Scientist: The target is an actinomycete TetR/AcrR family transcriptional regulator C-terminal ligand-binding domain-containing protein.

Target sequence: MESAASELDWDADFFAALRTLTAARVRYFYDHPLERAMTAAANLEHDPVARTAVREVVNDDYLAVLRPLIERAVDTGQLSGDTDTDALLSLLLVTLPHIALAPHIRGLDPLLGLADGDANHAVENAQRLITSLLQPHRTDEQDLRTVI

Starting minibinder: SEEEAKKFVMNFVLKVARKAGGKISREKLRRLAERLIRLVVDDDEEVEEFLEEFDEKLDKVEEELSS

A model of the two together, with the target as the first chain:
């Protein structure tokens, strides 16, 4: 995730970059089925102390990438100045692992149909979810970039 | 590849050990590592070789945690 994020121009258009990162996150487990299986198995660890440590490692990996990018987007005016950064990051910590795994676990997301098609279908629906999650934090500048 | 998957498991479980700060016994960490590597490796000798390497690297992590 860190290397995919570093290749994007977040200052030019935060929302476009986040949509691209979302696509990369979804496609990763289509291309790495063994890593997918191992990640899923680790999250089901039976020992509660180990299970907590597994979740914390995963969360730390996401936060190391996402926190500076969200803070930068607020600083550059792409996200509202009154954005609750911790609340937004909390939602992303739930959402990004979900969109990565749900295409491969039928029934995990019945509403967006993430498992109902190919990788392109999963990407499109994951991007809908991310766009909806970020909508309350968009600024007037960012609205001018989105013409639909 | 099998080599990339072994490296992933090794690095991941060692991160878990560091994050837990010594709260997870070696036996439990070893069982987690074995459960994950058996998704990739069927040969018992190859699994034991992997776990011997894991034990050596875990020794270093435990030294770091105690310093």
């Amino acid at each position: 995730m860190e290397s995919a994020a570093s290749e994007l121009d977040w200052d030019a258009d935060f929302f476009a970059a986040l949509r691209t990162l979302t696509a990369a996150r979804v496609r990763y487990f289509y291309d790495h089925p063994l890593e997918r299986a191992m990640t899923a198995a680790a999250n089901l660890e039976h020992d509660p102390v180990a299970r907590t440590a597994v979740r914390e490692v995963v969360n730390d990996d996401y936060l190391a990438v996402l926190r500076p990018l969200i803070e930068r987007a607020v600083d550059t005016g792409q996200l509202s100045g009154d954005t609750d950064t911790d609340a937004l990051l909390s939602l992303l910590l739930v959402t990004l692992p979900h969109i990565a795994l749900a295409p491969h676990i039928r029934g995990l997301d019945p509403l967006l149909g993430l498992a109902d098609g190919d990788a392109n279908h999963a990407v499109e629906n994951a991007q809908r979810l991310i766009t909806s999650l970020l909508q309350p934090h968009r600024t007037d500048e960012q609205d001018l970039r989105t013409v639909i | 590849s099998e080599e990339e998957a072994k490296k992933f498991v090794m690095n991941f479980v060692l991160k878990v050990a560091r994050k837990a700060g010594g709260k997870i016994s070696r036996e439990k960490l070893r069982r987690l590592a074995e459960r994950l590597i058996r998704l990739v490796v069927d040969d018992d000798e190859e699994v034991e070789e992997f776990l011997e390497e894991f034990d050596e690297k875990l020794d270093k992590v435990e030294e770091e945690l105690s310093s």

Colleague: All the structures are computed, and so is every verdict on whether binding rises, falls or holds; nothing is measured.

Scientist: Does asparagine in place of Lys19, in the binder's first helix, sacrifice binding strength?

Colleague: Yes, predicted strength drops. Lys19 lies against the target's Ala53, Glu56 and Val57 and forms a salt bridge with Asp60. The mutant has no reliable pose, but short, neutral asparagine probably lacks the reach and charge for that job. The starting sequence remains the working design.

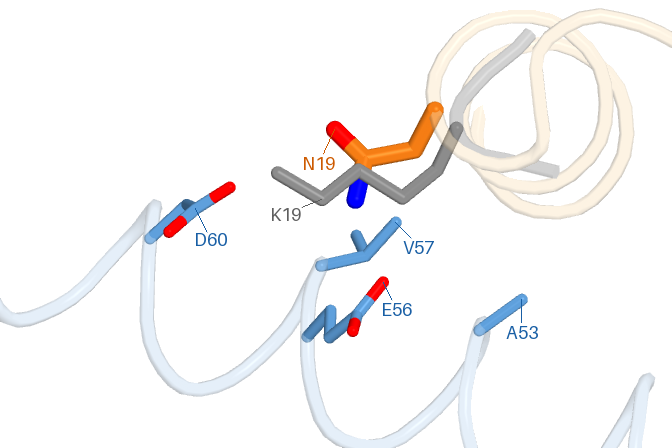
Asparagine in place of Lys19 near target Ala53, Glu56, Val57 and Asp60, with the old side chain gray, the new one orange and target residues blue, as in all close-ups. Dashes in these pictures mark polar contacts in a single prediction; the discussion ignores those that don't recur across predictions.

Scientist: Is arginine in place of Lys23, in the binder's loop, tolerated without loss of affinity?

Colleague: Yes, with predicted affinity about unchanged. Lysine only grazes the target's Val49, and arginine grazes Val49 and Glu56, while the binder's Lys19 slips off Ala53. This peripheral swap is not kept.

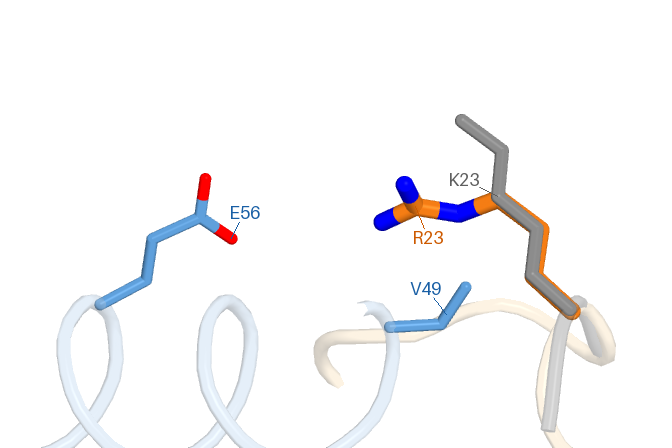
Arginine in place of Lys23, with target Val49 and Glu56.

Scientist: Does tyrosine in place of Val16, in the first helix, improve complementarity with the target?

Colleague: No, predicted binding is far worse. Val16 rests on the target's Val54, and with tyrosine no dependable binding arrangement emerges. A large ring probably cannot fit the space valine fills, so valine stays.

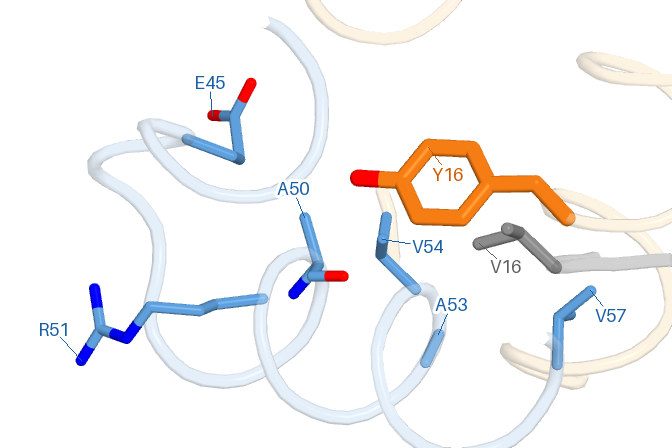
Tyrosine in place of Val16, with target Ala50, Ala53, Val54 and Val57.

Scientist: Take valine in place of Lys15 in the first helix, histidine in place of Ile24 in the loop, and glutamine in place of Lys28 in the second helix. Does that sacrifice strength?

Colleague: Yes, the predicted loss is large, and the mutant is dropped. Lys15 lies on the target's Val57 and pairs with Asp61, Ile24 covers Val49 and Ala50, and Lys28 pairs with Asp47. Removing positive charges and making a hydrophobic contact more polar could each hurt, but the new pose is uncertain and no single substitution can be blamed.

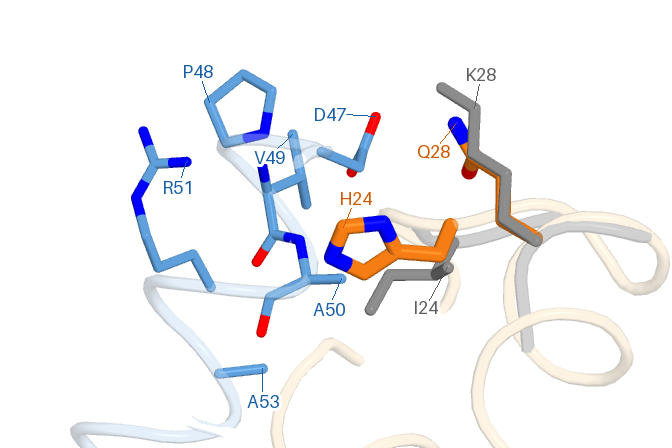
Histidine in place of Ile24 and glutamine in place of Lys28, laid onto the earlier design's pose near target Asp47, Val49 and Ala50.

Scientist: Is phenylalanine in place of Leu32, in the second helix, tolerated?

Colleague: Yes, and predicted affinity even improves. Leucine hardly reaches the target's Glu45 and Val54, whereas phenylalanine settles against both and against Ala42. The ring seems to fill spare room, outweighing a lost hydrogen bond from the binder's Arg35 to the backbone of target Ala41. This becomes the working design.

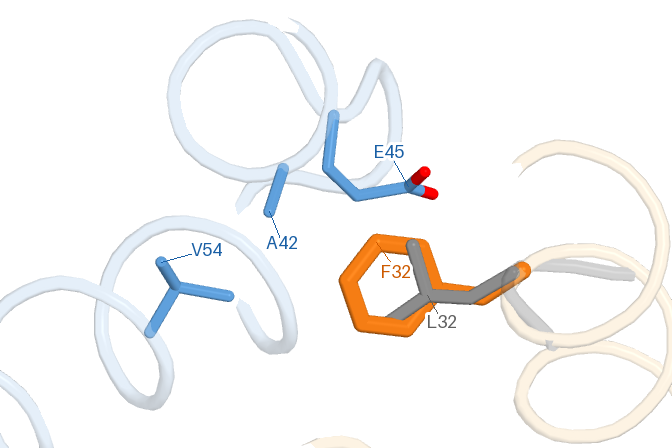
Phenylalanine in place of Leu32, with target Ala42, Glu45 and Val54.

Scientist: Does complementarity improve with methionine in place of Phe8 in the first helix, plus lysine in place of Arg26 and glutamine in place of Arg35 in the second?

Colleague: No, predicted binding is about the same, so none is adopted. Phe8 lies against the target's Glu35 and Met38, and methionine against Leu34 and Met38. Position 26 has no lasting contact either way. Glutamine gives up Arg35's salt bridge to target Glu45, so that bridge may be dispensable, though shifts in nearby packing could mask a cost.

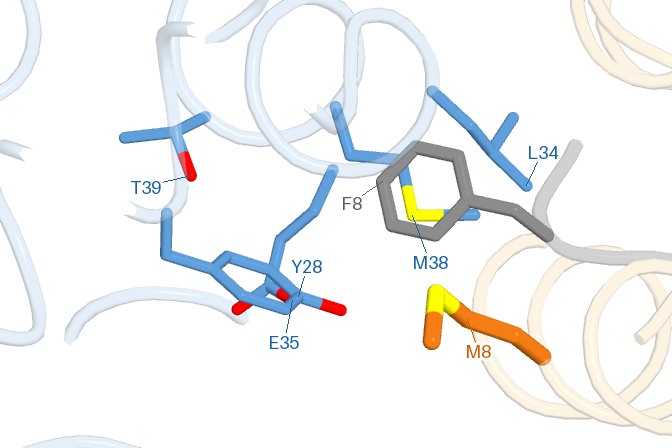
Methionine in place of Phe8, with target Leu34, Glu35 and Met38.

Scientist: Does threonine in place of Val9, in the first helix, sacrifice strength?

Colleague: No, predicted strength improves, and Thr9 joins the working design. Both similarly shaped residues touch the target's Met38. Elsewhere, the binder's Phe12 gains Met38 but loses Val58, Ala5 meets Glu35, and Glu4 comes near that same negative charge. These mixed shifts do not clearly explain the gain.

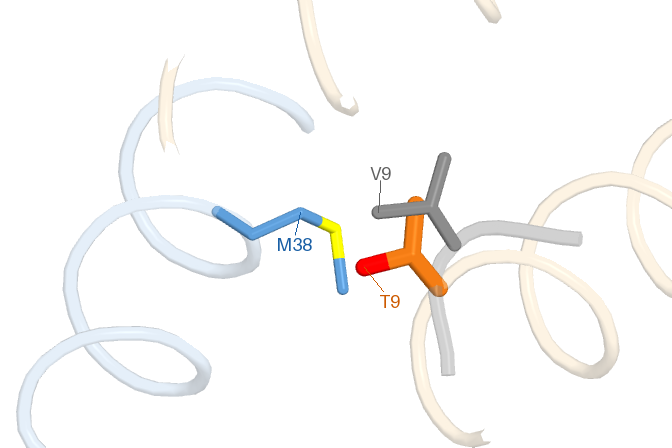
Threonine in place of Val9, with target Met38.

Scientist: Is tyrosine in place of Val16 tolerated alongside histidine in place of Arg35?

Colleague: No, predicted affinity falls sharply, and both are discarded. Valine's contact with target Val54 and arginine's bridge to Glu45 give way to a model with no trustworthy pose. Tyrosine did similar damage alone, making it the likelier cause; histidine's share is unknown.

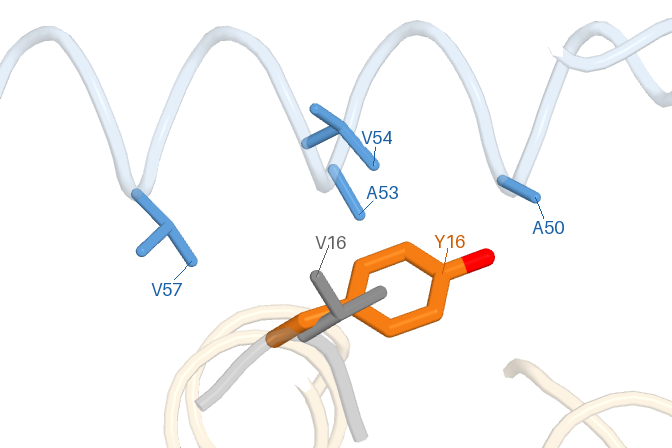
Tyrosine in place of Val16, with target Ala50, Ala53, Val54 and Val57.

Scientist: Does methionine in place of Phe8, by itself, improve complementarity?

Colleague: No, computed binding is essentially unchanged. Methionine lies on the target's Glu35 and Met38 just as phenylalanine does, suggesting that this site needs no aromatic ring. The working design keeps Phe8.

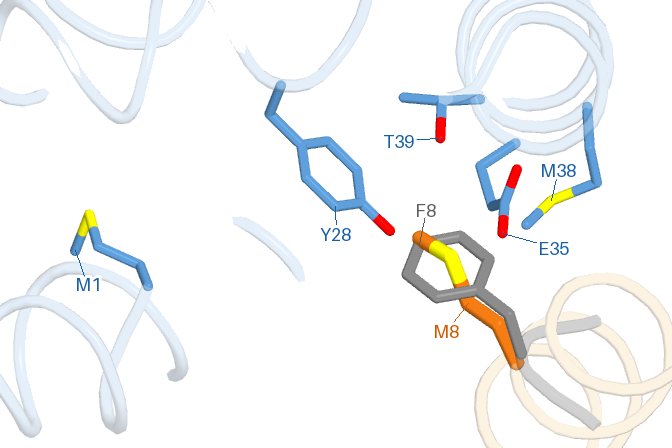
Methionine in place of Phe8, with target Glu35 and Met38.

Scientist: Does leucine in place of Phe32, with isoleucine in place of Val41 in a binder loop, sacrifice strength?

Colleague: Yes, a great deal of predicted strength, so neither is kept. Leucine loses the target's Ala42 and only brushes Glu45 and Val54. Binder position 41 makes no sustained contact with either side chain. Given the earlier gain from Phe32 alone, losing the ring is the likely cause.

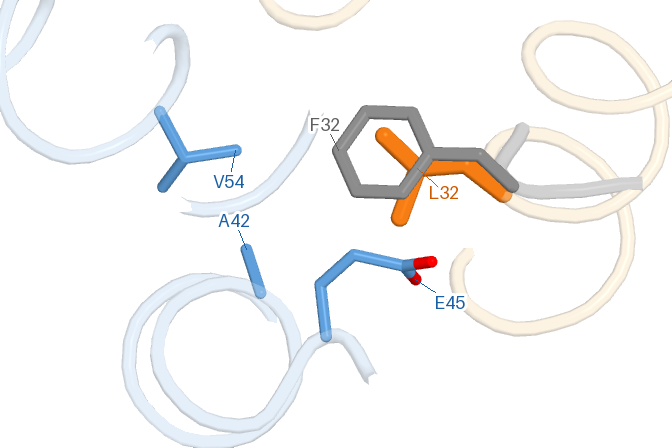
Leucine in place of Phe32, with target Ala42, Glu45 and Val54.

Scientist: Are methionine in place of Lys28 and phenylalanine in place of Leu36, both in the second helix, tolerated?

Colleague: No, much of the predicted affinity is lost, and the working design stands. Methionine replaces the salt bridge to target Asp47 with a glancing touch. Phe36 meets the same Met38, Ala41 and Ala42 as leucine, but the binder's Thr9 loses Met38 and Phe32 loses Ala42. The added bulk may displace its neighbours, though the two effects cannot be separated.

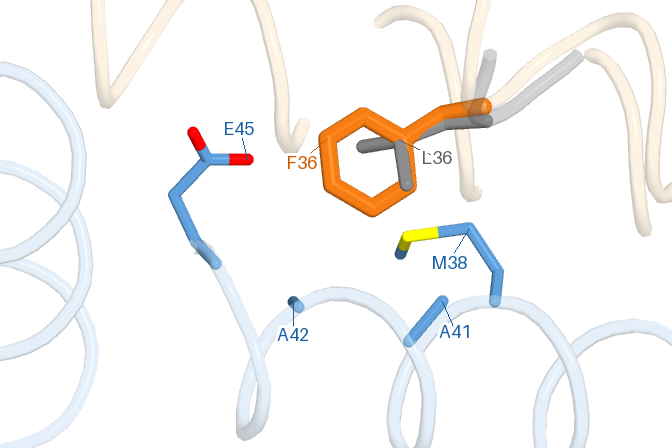
Phenylalanine in place of Leu36, with target Met38, Ala41 and Ala42.

Scientist: In the first helix, does complementarity improve with leucine in place of Glu2, glutamate in place of Phe12 and asparagine in place of Ala20?

Colleague: No, modelled binding worsens greatly, and all are set aside. Phe12 spans the target's Met38, Ala42, Val54 and Val57. Glutamate retains only Met38 and brings a negative charge close to Asp61. Binder positions 2 and 20 only skim the target before and after, so Glu12 is the main suspect, though it is not tested alone.

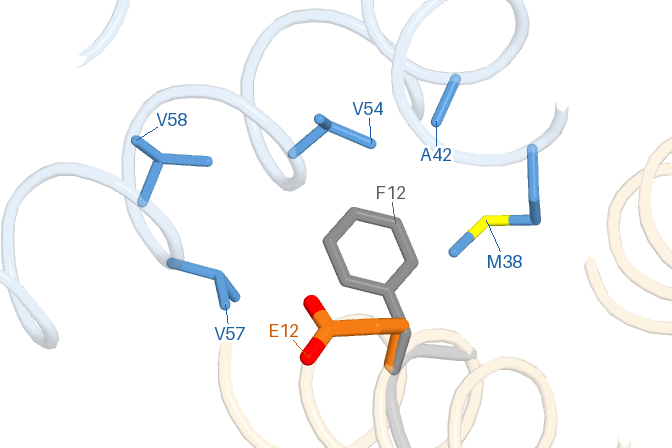
Glutamate in place of Phe12, with target Met38, Ala42, Val54 and Val57.

Scientist: Does arginine in place of Lys23, with leucine in place of Ile24, sacrifice strength?

Colleague: No, predicted strength rises, and both enter the working design. Leucine covers the target's Val49 and Ala50 as isoleucine did, and arginine again grazes Val49 and Glu56. Arg23 alone made little difference in the starting design, which hints at Leu24 or the pairing. The contacts offer no clear reason, and the binder's Phe32 even loses target Ala42.

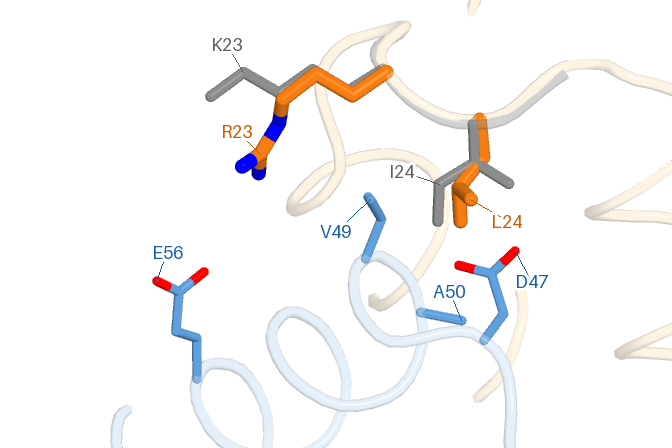
Leucine in place of Ile24 and arginine in place of Lys23, with target Val49, Ala50 and Glu56.

Scientist: Are lysine in place of Phe8, arginine in place of Lys15 and tryptophan in place of Lys28 tolerated together?

Colleague: Yes, and predicted affinity increases, so all are carried forward. Lys8 trades packing on the target's Glu35 and Met38 for a salt bridge with Glu35 and a hydrogen bond to Tyr28. Arg15 preserves the Val57 contact and Asp61 bridge. Trp28 gives up the Asp47 bridge and lies against Glu45 and Ala50, so position 28 evidently need not be charged. The binder's Phe12, Val16 and Phe32 also gain hydrophobic contacts. The credit belongs to the combination.

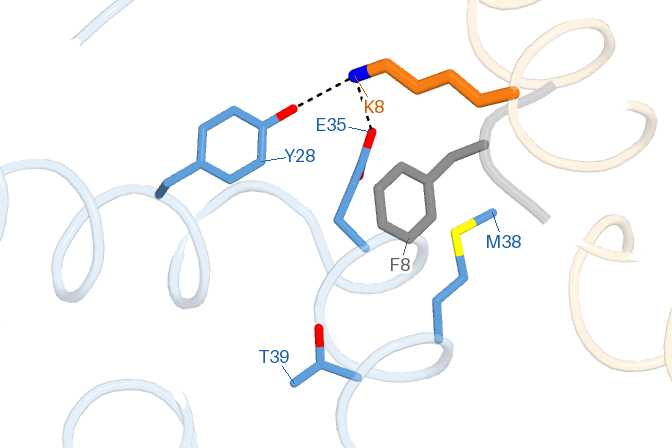
Lysine in place of Phe8, with target Tyr28, Glu35 and Met38.

Scientist: Does complementarity improve with leucine in place of Phe32 and glutamate in place of Leu39 in the second helix, plus lysine in place of Glu56 in the binder's third?

Colleague: No, predicted binding is much worse, and the mutant is not kept. Leu32 only brushes the target's Ala41 and Val54, where phenylalanine sat firmly. Glu39 lies closer than leucine against Pro33, Leu34 and Ala37, but puts a charge on a nonpolar patch. Binder position 56 stays clear of the target. Either of the first two substitutions could be costly.

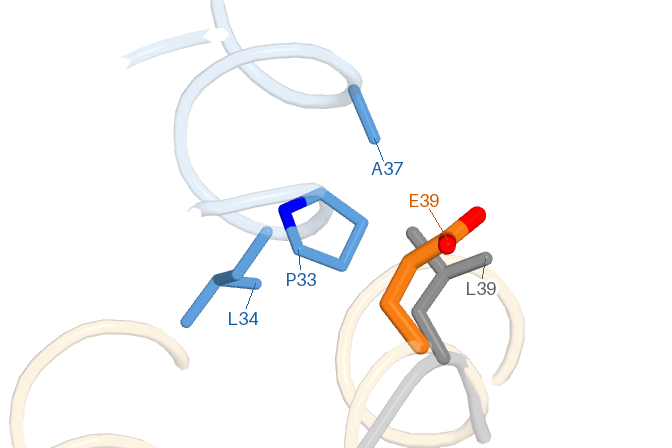
Glutamate in place of Leu39, with target Pro33, Leu34 and Ala37.

Scientist: Does asparagine in place of Ala5, in the first helix, sacrifice strength?

Colleague: No, predicted strength is roughly preserved. Asparagine rests on the target's Leu34, which alanine only skims, and the binder's Val40 also reaches Leu34. The extra contact brings no evident benefit, so Ala5 stays.

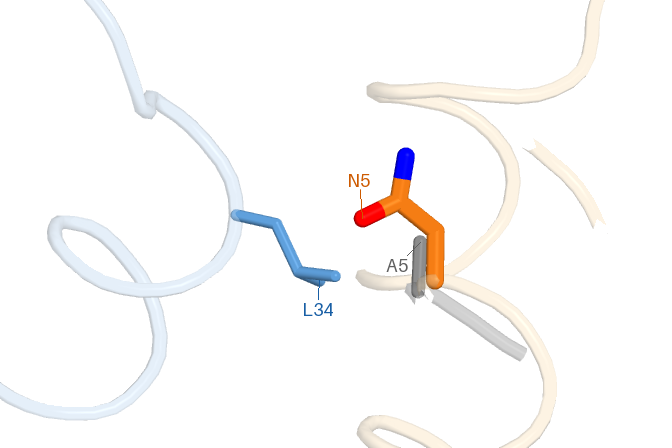
Asparagine in place of Ala5, with target Leu34.

Scientist: Which design is best overall?

Colleague: The one carrying Lys8, Thr9, Arg15, Arg23, Leu24, Trp28 and Phe32. It is predicted to bind far better than the starting design, with a confidently modelled interface.

Final sequence: SEEEAKKKTMNFVLRVARKAGGRLSREWLRRFAERLIRLVVDDDEEVEEFLEEFDEKLDKVEEELSS

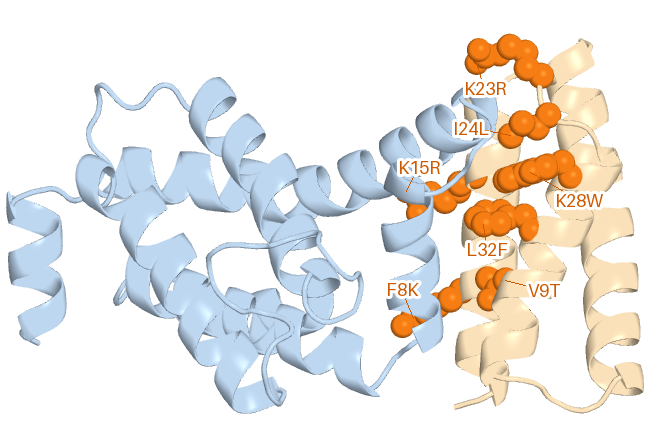
The final complex, with the target pale blue, the binder pale orange and side chains that differ from the start as orange spheres.

Scientist: What does this target want from a binder?

Colleague: The predictions favor a hydrophobic centre with carefully sized side chains. That means binder Phe12 over target Met38, Val54, Val57 and Val58, and Phe32 against Ala41 and Val54. Beside them sit a compact Val16 on Val54 and Val57, Leu36 on Leu34, Ala37 and Met38, and Leu24 on Val49 and Ala50.

Around that centre, they favor long, positive side chains facing the target's acids: binder Lys8 to Glu35, Arg15 to Asp61 and Lys19 to Asp60. Arg35 pairs with target Glu45 but looks less essential. Thr9 helps for unclear reasons, while Lys8, Arg15, Arg23, Leu24 and Trp28 are favored only as parts of combinations.

They argue against tyrosine at binder position 16, asparagine at 19 and leucine at 32. On evidence from combined substitutions alone, they also discourage glutamate at 12 or 39 and extra bulk at 36.